Reading a minibinder's interface with eIF4E

The target is eukaryotic translation initiation factor 4E (eIF4E) from Tubulinosematidae, possibly a single domain of it: MPCAMDGQYLLQTPWTFWYDCKVKKNATHEEWQDSLHKIATVTDVPTLLYALENIEPLDSWPVSSNLHIFREDIKPAWEDKYNVGGGKWIFEVVRGDDSLDIQEVWKKTVSLCISENIPDELICGVVFSPRRVVNRFSIWTCEKSDSVLNIGKMWKDLVGSEKYADFYFRSNREQLEGGQYWNKNLFTV

The starting design is a 67-residue minibinder: MKKFIINGLEFSDDESPEEVLEILRKKPPYAFLILGPRLRKKGLTEEEIEEEIERIFKEFVERLKKQ

Backbone model:
């Protein structure tokens, strides 16, 4: 029985998993681009869920690496035409804090962003970024207007807690103000 | 170590169909978050959505076994 799989469980758009890791402190733009690796593109819900369970545990990813899940035609770099005018919602969890399960945070975040509860043109991708003190989760958007507020509210309701209630939105491009580069929170929820 | 191929996912030699199904069924039910809105728009009740998601999972596992 062919084609029962053809529309019922397809994602609205294909999504691509990418990985990069810190090459060196003063890496050139070309060196960074060479470190960016495409892992897989998924087109349906069961494949996505299987892939999420089969990526290495988030705790094992090196500090300063990034795991990206972006719509197929969007490169996970702020310079991409879909990202350059947009921004990102940011949520951070202290590393080693057992009060939150970062695997659950990640899977919920990916599932929310891919779900049809959000207009599909608004979200470009999601990023997991382990850093020295925190694990950072980011939802990248193609816009930075009030249209993105509902995403932050839904995300906070889904993964937030009393201890972790700080969800903020920043432009993908830094702004020059008073002679200093600056990237302030455009929204908080 | 599992490998992903563009436009496909290789089935692990070490996983039975039942093990793959359990991965897909993990709680919280991520598939409801992803597909629920679409299926509700088509008029399915919550019980019908559960049945449809289960059918989709089983079909996926059968497809993997053919490869």
């Amino acid at each position: 029985m062919p084609c029962a799989m053809d529309g019922q469980y397809l994602l609205q758009t294909p999504w691509t998993f990418w990985y990069d890791c810190k090459v060196k402190k003063n890496a050139t733009h070309e060196e960074w681009q060479d470190s960016l690796h495409k892992i897989a593109t998924v087109t349906d819900v069961p494949t996505l869920l299987y892939a999420l369970e089969n990526i290495e545990p988030l705790d094992s990813w090196p500090v300063s690496s990034n795991l990206h899940i972006f719509r197929e035609d969007i490169k996970p770099a702020w310079e991409d035409k879909y990202n350059v005018g947009g921004g990102k919602w940011i949520f951070e969890v202290v590393r080693g804090d057992d009060s939150l399960d970062i695997q659950e945070v990640w899977k919920k975040t990916v599932s929310l962003c891919i779900s049809e509860n959000i207009p599909d043109e608004l979200i470009c991708g999601v990023v997991f970024s382990p850093r020295r003190v925190v694990n950072r989760f980011s939802i990248w958007t193609c816009e930075k207007s009030d249209s993105v507020l509902n995403i932050g509210k839904m995300w906070k309701d889904l993964v937030g807690s009393e201890k972790y209630a700080d969800f903020y939105f920043r432009s993908n491009r830094e702004q020059l103000e008073g002679g200093q580069y600056w990237n302030k929170n455009l929204f908080t929820v | 170590m599992k490998k992903f191929i563009i436009n496909g996912l290789e089935f692990s030699d070490d996983e039975s169909p039942e093990e793959v199904l359990e991965i897909l069924r993990k709680k919280p039910p991520y598939a409801f978050l992803i597909l629920g809105p679409r299926l509700r728009k088509k008029g399915l009740t919550e019980e019908e959505i559960e049945e449809e998601i289960e059918r989709i999972f089983k079909e996926f596992v059968e497809r993997l076994k053919k490869q």

The site centres on two helical stretches of the target, Val45 to Asn54 and Glu104 to Ile114, bordered by Tyr9, Leu10, Glu116 and Asn117. The binder meets it with an N-terminal loop and two helices. Nothing here is made or tested; structures and outcomes alike are computed.

Each mutant is built on the current lead, initially the starting design, and compared with it. Replaced residues always belong to the binder, and the residues they touch belong to the target.

1. Problem: In the first helix, Leu33 rests on the target's Ser111 and Leu112, and Ile34 on Val45 and Ser111. Would leucine 33 to lysine, with isoleucine 34 to valine, strengthen the binder's grip? Solution: No, the predicted grip weakens, and no reliable placement emerges. Added charge or lost bulk could spoil this largely nonpolar patch, but the two effects cannot be separated.

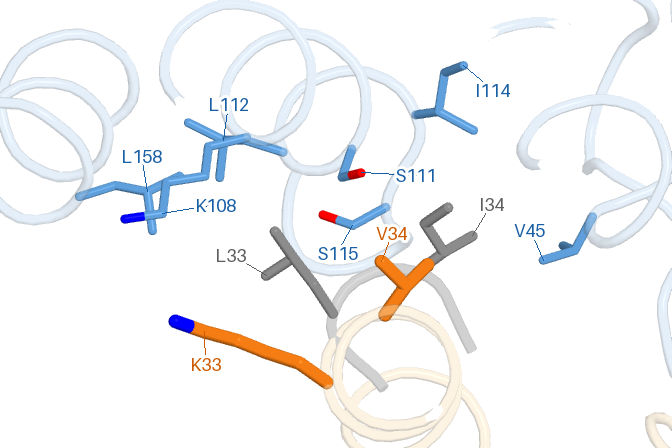
Leucine 33 to lysine and isoleucine 34 to valine near the target's Val45, Ser111 and Leu112, with old side chains gray, new ones orange and target residues blue. These views use one predicted model apiece and draw its polar contacts as dashes; the discussion ignores those that don't recur across predictions.

2. Problem: Does isoleucine 34 to threonine alone, at that same contact with Val45 and Ser111, make the binder hold less or more avidly? Solution: Less avidly, by prediction, with the binding position uncertain. Threonine keeps the branched shape but is smaller and polar, so the spot probably favors a full-sized hydrophobic group.

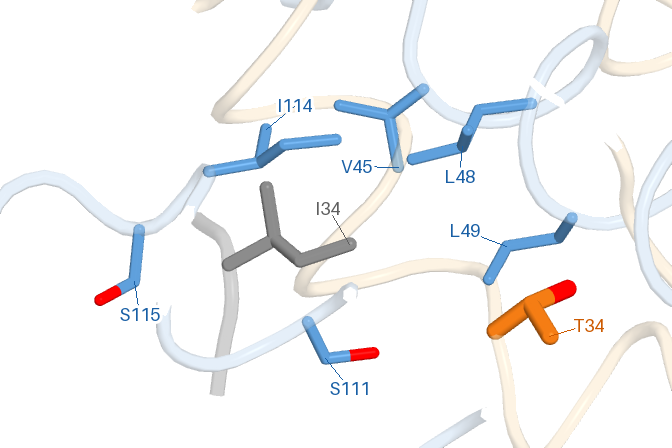
Isoleucine 34 to threonine near the target's Val45, Leu48 and Ser111.

3. Problem: Lys2, in the loop, leans on the target's Asn54. Does lysine 2 to histidine favor or disfavor binding? Solution: It is predicted to do neither. His2 makes no lasting contact, suggesting that the original one contributes little.

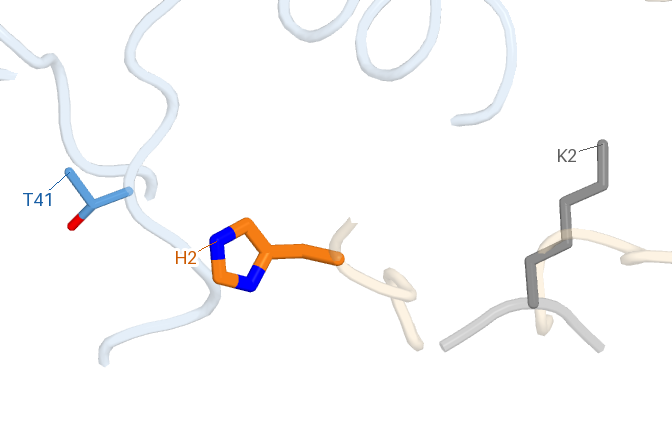
Lysine 2 to histidine, with the target's Thr41.

4. Problem: In the first helix, Tyr30 lies against the target's Lys107, Lys108 and Ser111, and Pro37 against Glu116 and Asn117. Is a mutant with tyrosine 30 to histidine and proline 37 to lysine the better binder? Solution: No, it is predicted to be worse, and its docking is unresolved. Both replacements trade packing surface for more polar groups, and either could be responsible.

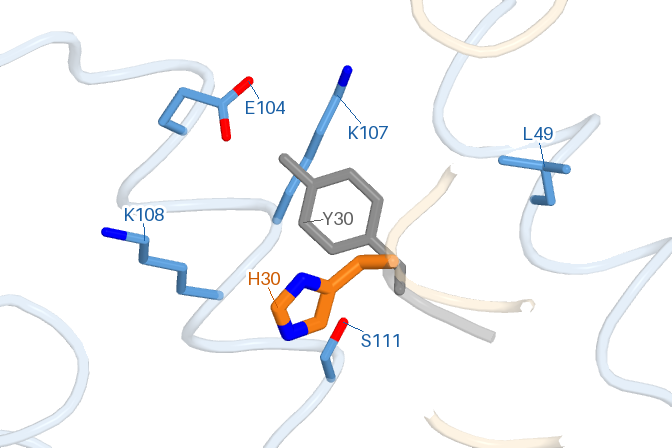
Tyrosine 30 to histidine beside the target's Lys107, Lys108 and Ser111.

5. Problem: Glu52, in the second helix, has no stable partner on the target. Does glutamate 52 to glutamine gain or lose affinity? Solution: Neither; predicted affinity is about unchanged, so the lead stays. Gln52 touches and hydrogen-bonds to the target's Gln8, and contacts appear elsewhere, including binder Arg63 with target Tyr9. An exposed hydrogen bond may merely replace one to water.

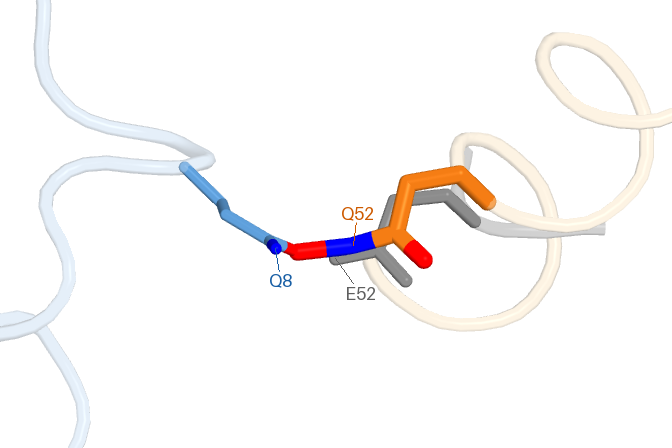
Glutamate 52 to glutamine beside the target's Gln8.

6. Problem: Glu59, on the same helix, also lacks a regular contact. Does glutamate 59 to leucine improve recognition of the target? Solution: No, modelled recognition is essentially unaffected. Leu59 reaches the target's Met1, and binder Phe11 meets Tyr50. Chain ends are often mobile, so Met1 may offer little support.

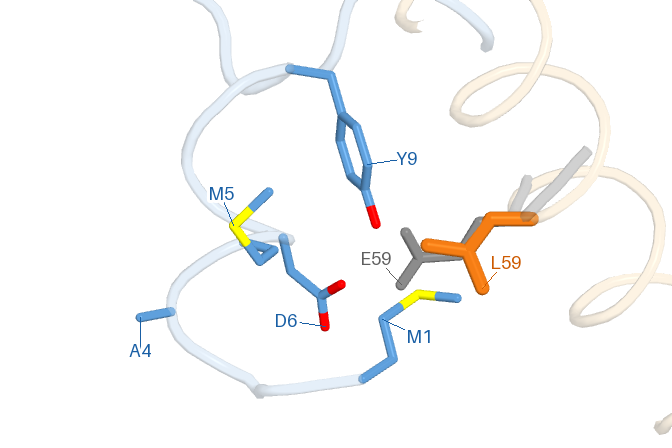
Glutamate 59 to leucine near the target's Met1, Met5 and Tyr9.

7. Problem: Would proline 37 to asparagine alone, facing the target's Glu116 and Asn117, strengthen the grip? Solution: No, the computed grip weakens, and the complex has no dependable arrangement. Although asparagine could hydrogen-bond to these polar neighbors, proline's compact ring and backbone constraint seem to matter more.

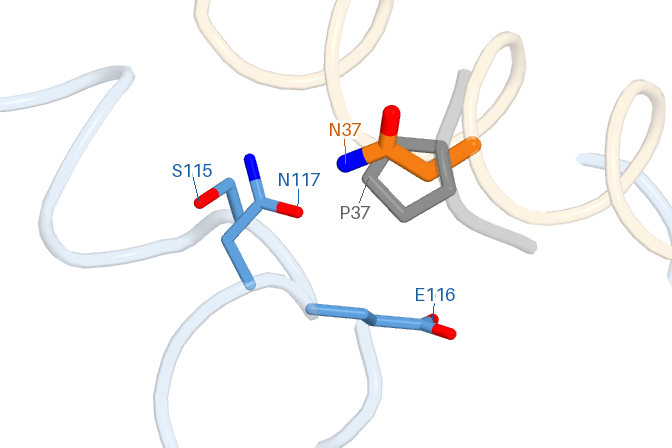
Proline 37 to asparagine near the target's Ser115, Glu116 and Asn117.

8. Problem: Asn7 in the loop grazes the target's Thr41, while Phe60 in the second helix covers Pro46 and Thr47. With asparagine 7 to phenylalanine and phenylalanine 60 to lysine, is binding less or more avid? Solution: Less avid in the prediction, with no trustworthy placement. Losing an aromatic ring against Pro46 is a plausible cause, though the loop replacement may contribute.

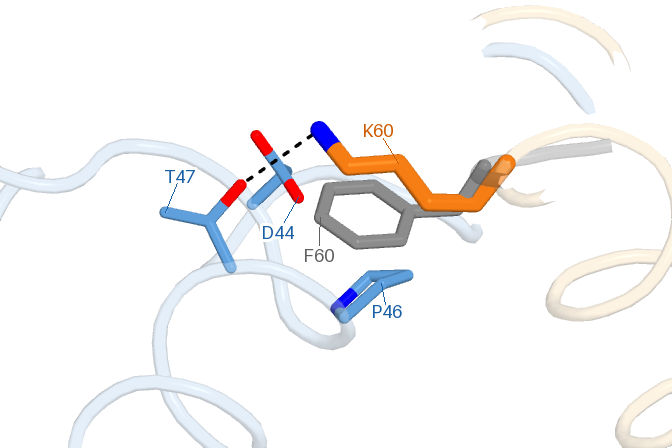
Phenylalanine 60 to lysine near the target's Asp44, Pro46 and Thr47.

9. Problem: In the loop, Ile6 has no consistent contact, and Leu9 touches the target's Thr47 and Tyr50. Do isoleucine 6 to leucine and leucine 9 to isoleucine favor or disfavor binding? Solution: Together they favor predicted binding, and this mutant becomes the current lead. Leu6 only brushes the target's Ile39, and Ile9 holds no firm contact in this model. The contacts do not explain the gain; altered branching might settle the loop.

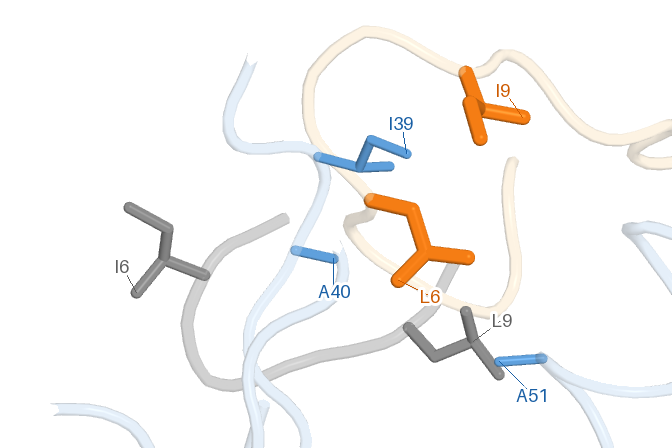
Isoleucine 6 to leucine and leucine 9 to isoleucine, with the target's Ile39, Ala40 and Ala51.

10. Problem: In the current lead, Asn7 has no persistent contact with the target. Does asparagine 7 to aspartate give the better binder? Solution: No, it is predicted to be worse. Asp7 finds no partner either, so direct contacts give no explanation. Repulsion from the target's Asp44 is one possibility.

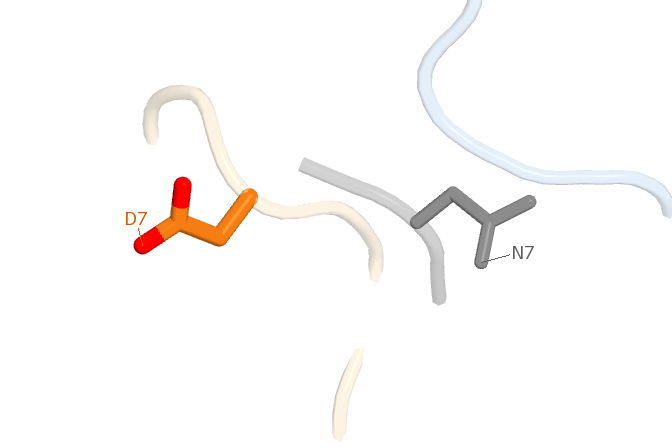
Asparagine 7 to aspartate, with no target residue close enough to draw.

11. Problem: Leu6 skims the target's Ile39, and Pro37 sits against Glu116 and Asn117. Does combining leucine 6 to tyrosine with proline 37 to phenylalanine gain or lose affinity? Solution: It loses predicted affinity. The binder docks differently, with Tyr6 lacking a stable contact and Phe37 against the target's Ser111, Leu112, Ser115, Asn117 and Leu158. Those contacts may reflect a displaced binder rather than a better fit, and neither replacement can be singled out.

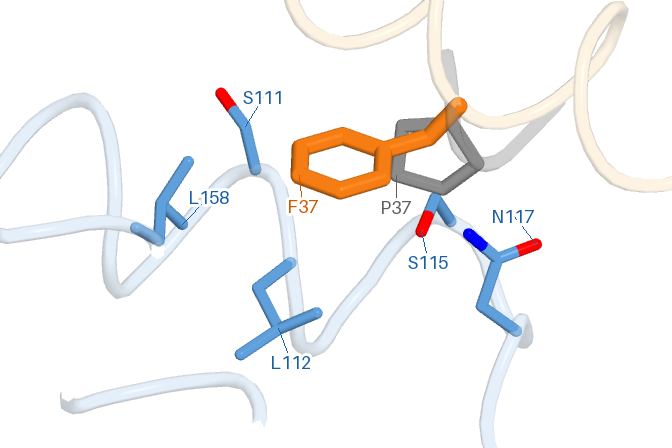
Proline 37 to phenylalanine with the target's Ser111, Leu112, Asn117 and Leu158.

12. Problem: In the first helix, Leu24 touches the target's Pro46, while Arg38 hydrogen-bonds to the Leu10 backbone and forms a salt bridge with Glu116. Do leucine 24 to tyrosine and arginine 38 to tyrosine improve recognition? Solution: No, predicted recognition worsens greatly, leaving no credible docked structure. Tyrosine cannot supply arginine's positive charge, and a ring at 24 may crowd the interface; either could do the damage.

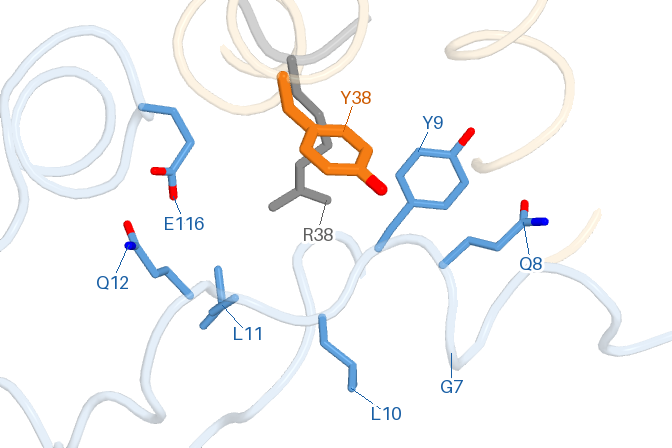
Arginine 38 to tyrosine near the target's Leu10 and Glu116.

13. Problem: In the current lead, loop residue Phe4 has no steady partner, and Leu35 in the first helix rests on the target's Val45. Would phenylalanine 4 to methionine, with leucine 35 to arginine, strengthen the grip? Solution: No, the modelled grip is much weaker, and the binder's position is uncertain. Burying a charge against Val45 is likely costly, but the loss of Phe4 may matter too.

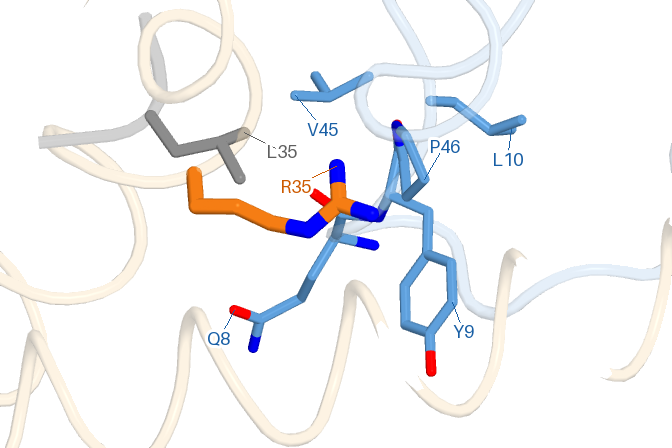
Leucine 35 to arginine near the target's Tyr9, Val45 and Pro46.

14. Problem: Phe4 still has no firm contact, and Pro37 still meets the target's Glu116 and Asn117. With phenylalanine 4 to isoleucine and proline 37 to alanine, is binding less or more avid? Solution: Far less avid, by prediction, and without a convincing placement. This fits a need for proline at 37, although Phe4 could also be supporting the binder's own fold.

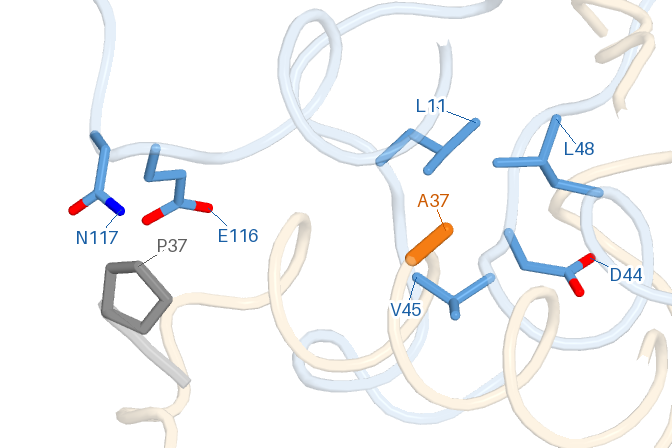
Proline 37 to alanine near the target's Glu116 and Asn117.

15. Problem: Lys27, in the first helix, makes no lasting contact. Does lysine 27 to asparagine favor or disfavor binding? Solution: It favors predicted binding and gives the new lead. Asn27 touches the target's Leu49 and Glu53 and hydrogen-bonds to both Glu53 and Lys107. Elsewhere, binder Leu33 reaches Leu158, while binder Lys26 loses its salt bridge and packing with Glu53. A neutral amide both donates and accepts hydrogen bonds, which probably suits these oppositely charged neighbors.

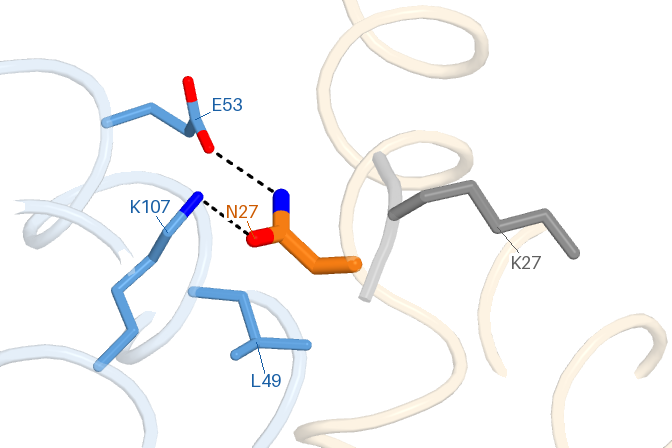
Lysine 27 to asparagine with the target's Leu49, Glu53 and Lys107.

16. Problem: Next door, Pro28 has no regular contact with the target. Does proline 28 to threonine give the better binder? Solution: Yes, it is predicted to be far better, and it takes over as the current lead. Thr28 gains no contact itself. Binder Lys26 recovers its salt bridge with the target's Glu53, while Asn27 stops packing against that residue. The benefit is presumably indirect: removing proline restores a backbone hydrogen-bond donor and may relax the helix.

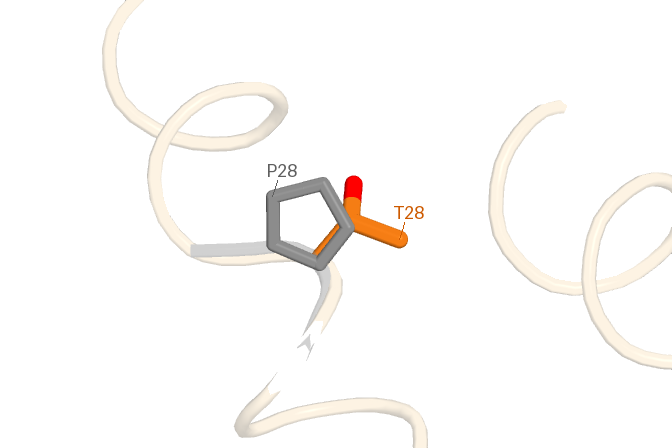
Proline 28 to threonine, with no target residue close enough to draw.

17. Problem: Leu33 now touches the target's Ser111, Leu112 and Leu158. Does leucine 33 to isoleucine gain or lose affinity? Solution: Neither; computed affinity stays about level, and the lead is kept. Ile33 retains only the Ser111 contact, so the position seems to tolerate a different hydrophobic shape.

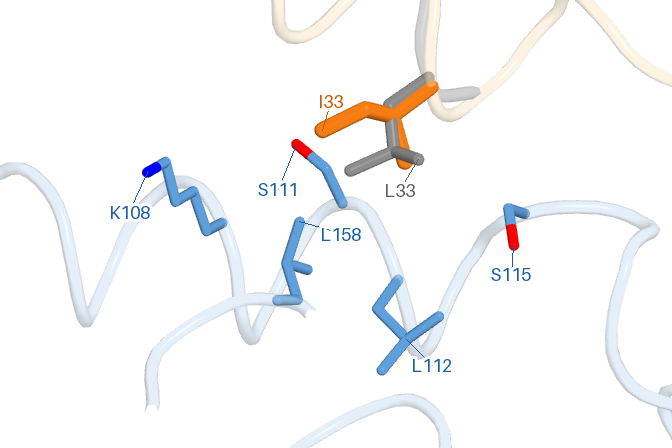
Leucine 33 to isoleucine near the target's Ser111, Leu112 and Leu158.

18. Problem: Tyr30 now lies along the target's Lys107 and Lys108. Does tyrosine 30 to leucine improve recognition? Solution: No, predicted recognition hardly changes, so the lead is kept. Leu30 touches both lysines, Leu49 and Ser111. Binder Asn27 packs against Glu53 again, and binder Leu33 loses Leu158 but gains a backbone hydrogen bond to Asn117. Nonpolar packing apparently serves here without an aromatic ring.

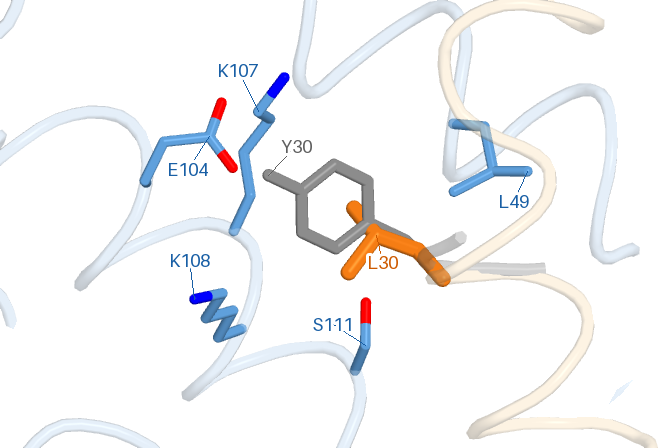
Tyrosine 30 to leucine with the target's Leu49, Lys107, Lys108 and Ser111.

The best design is mutant 16, carrying isoleucine 6 to leucine, leucine 9 to isoleucine, lysine 27 to asparagine and proline 28 to threonine: MKKFILNGIEFSDDESPEEVLEILRKNTPYAFLILGPRLRKKGLTEEEIEEEIERIFKEFVERLKKQ

It is predicted to bind far better than the starting design, and its interface is confidently modelled. In this complex, binder Ile9 does touch the target's Ala40, Val42 and Thr47, and binder Asn7 hydrogen-bonds to Asp44.

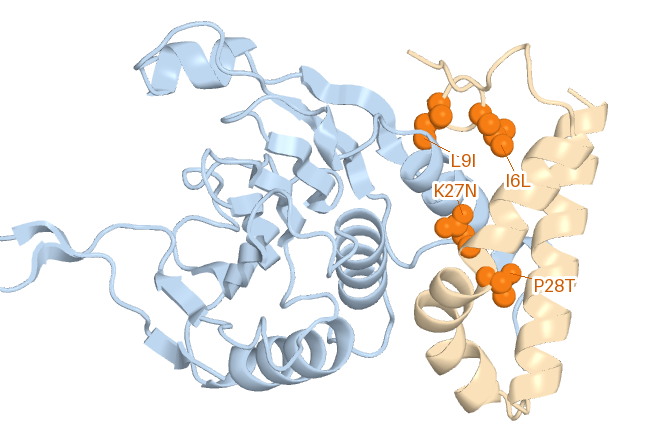
The final complex, with the target pale blue, the binder pale orange and side chains differing from the start as orange spheres.

What does this target want? The predictions favor hydrophobic cover over its Val45, Pro46, Leu49 and Tyr50, supplied by binder residues including Phe4, Phe11, Ile23, Leu24, Leu35, Phe57 and Phe60. Near the target's Ser111, they favor keeping Ile34, while 33 accepts leucine or isoleucine and 30 accepts tyrosine or leucine.

Around that core, they favor matched polar groups: binder Asn27 between the target's Glu53 and Lys107, Lys26 against Glu53, and Arg38 against Glu116 and the Leu10 backbone. They also favor proline at 37, threonine over proline at 28, and Leu6 paired with Ile9.

The predictions argue against threonine at 34, aspartate at 7 and replacing Pro37. Charge at 33, 35 or 60 and replacement of Phe4, Leu24 or Arg38 also look risky, though that evidence comes only from double mutants. New peripheral contacts from 52 and 59 bring no predicted gain.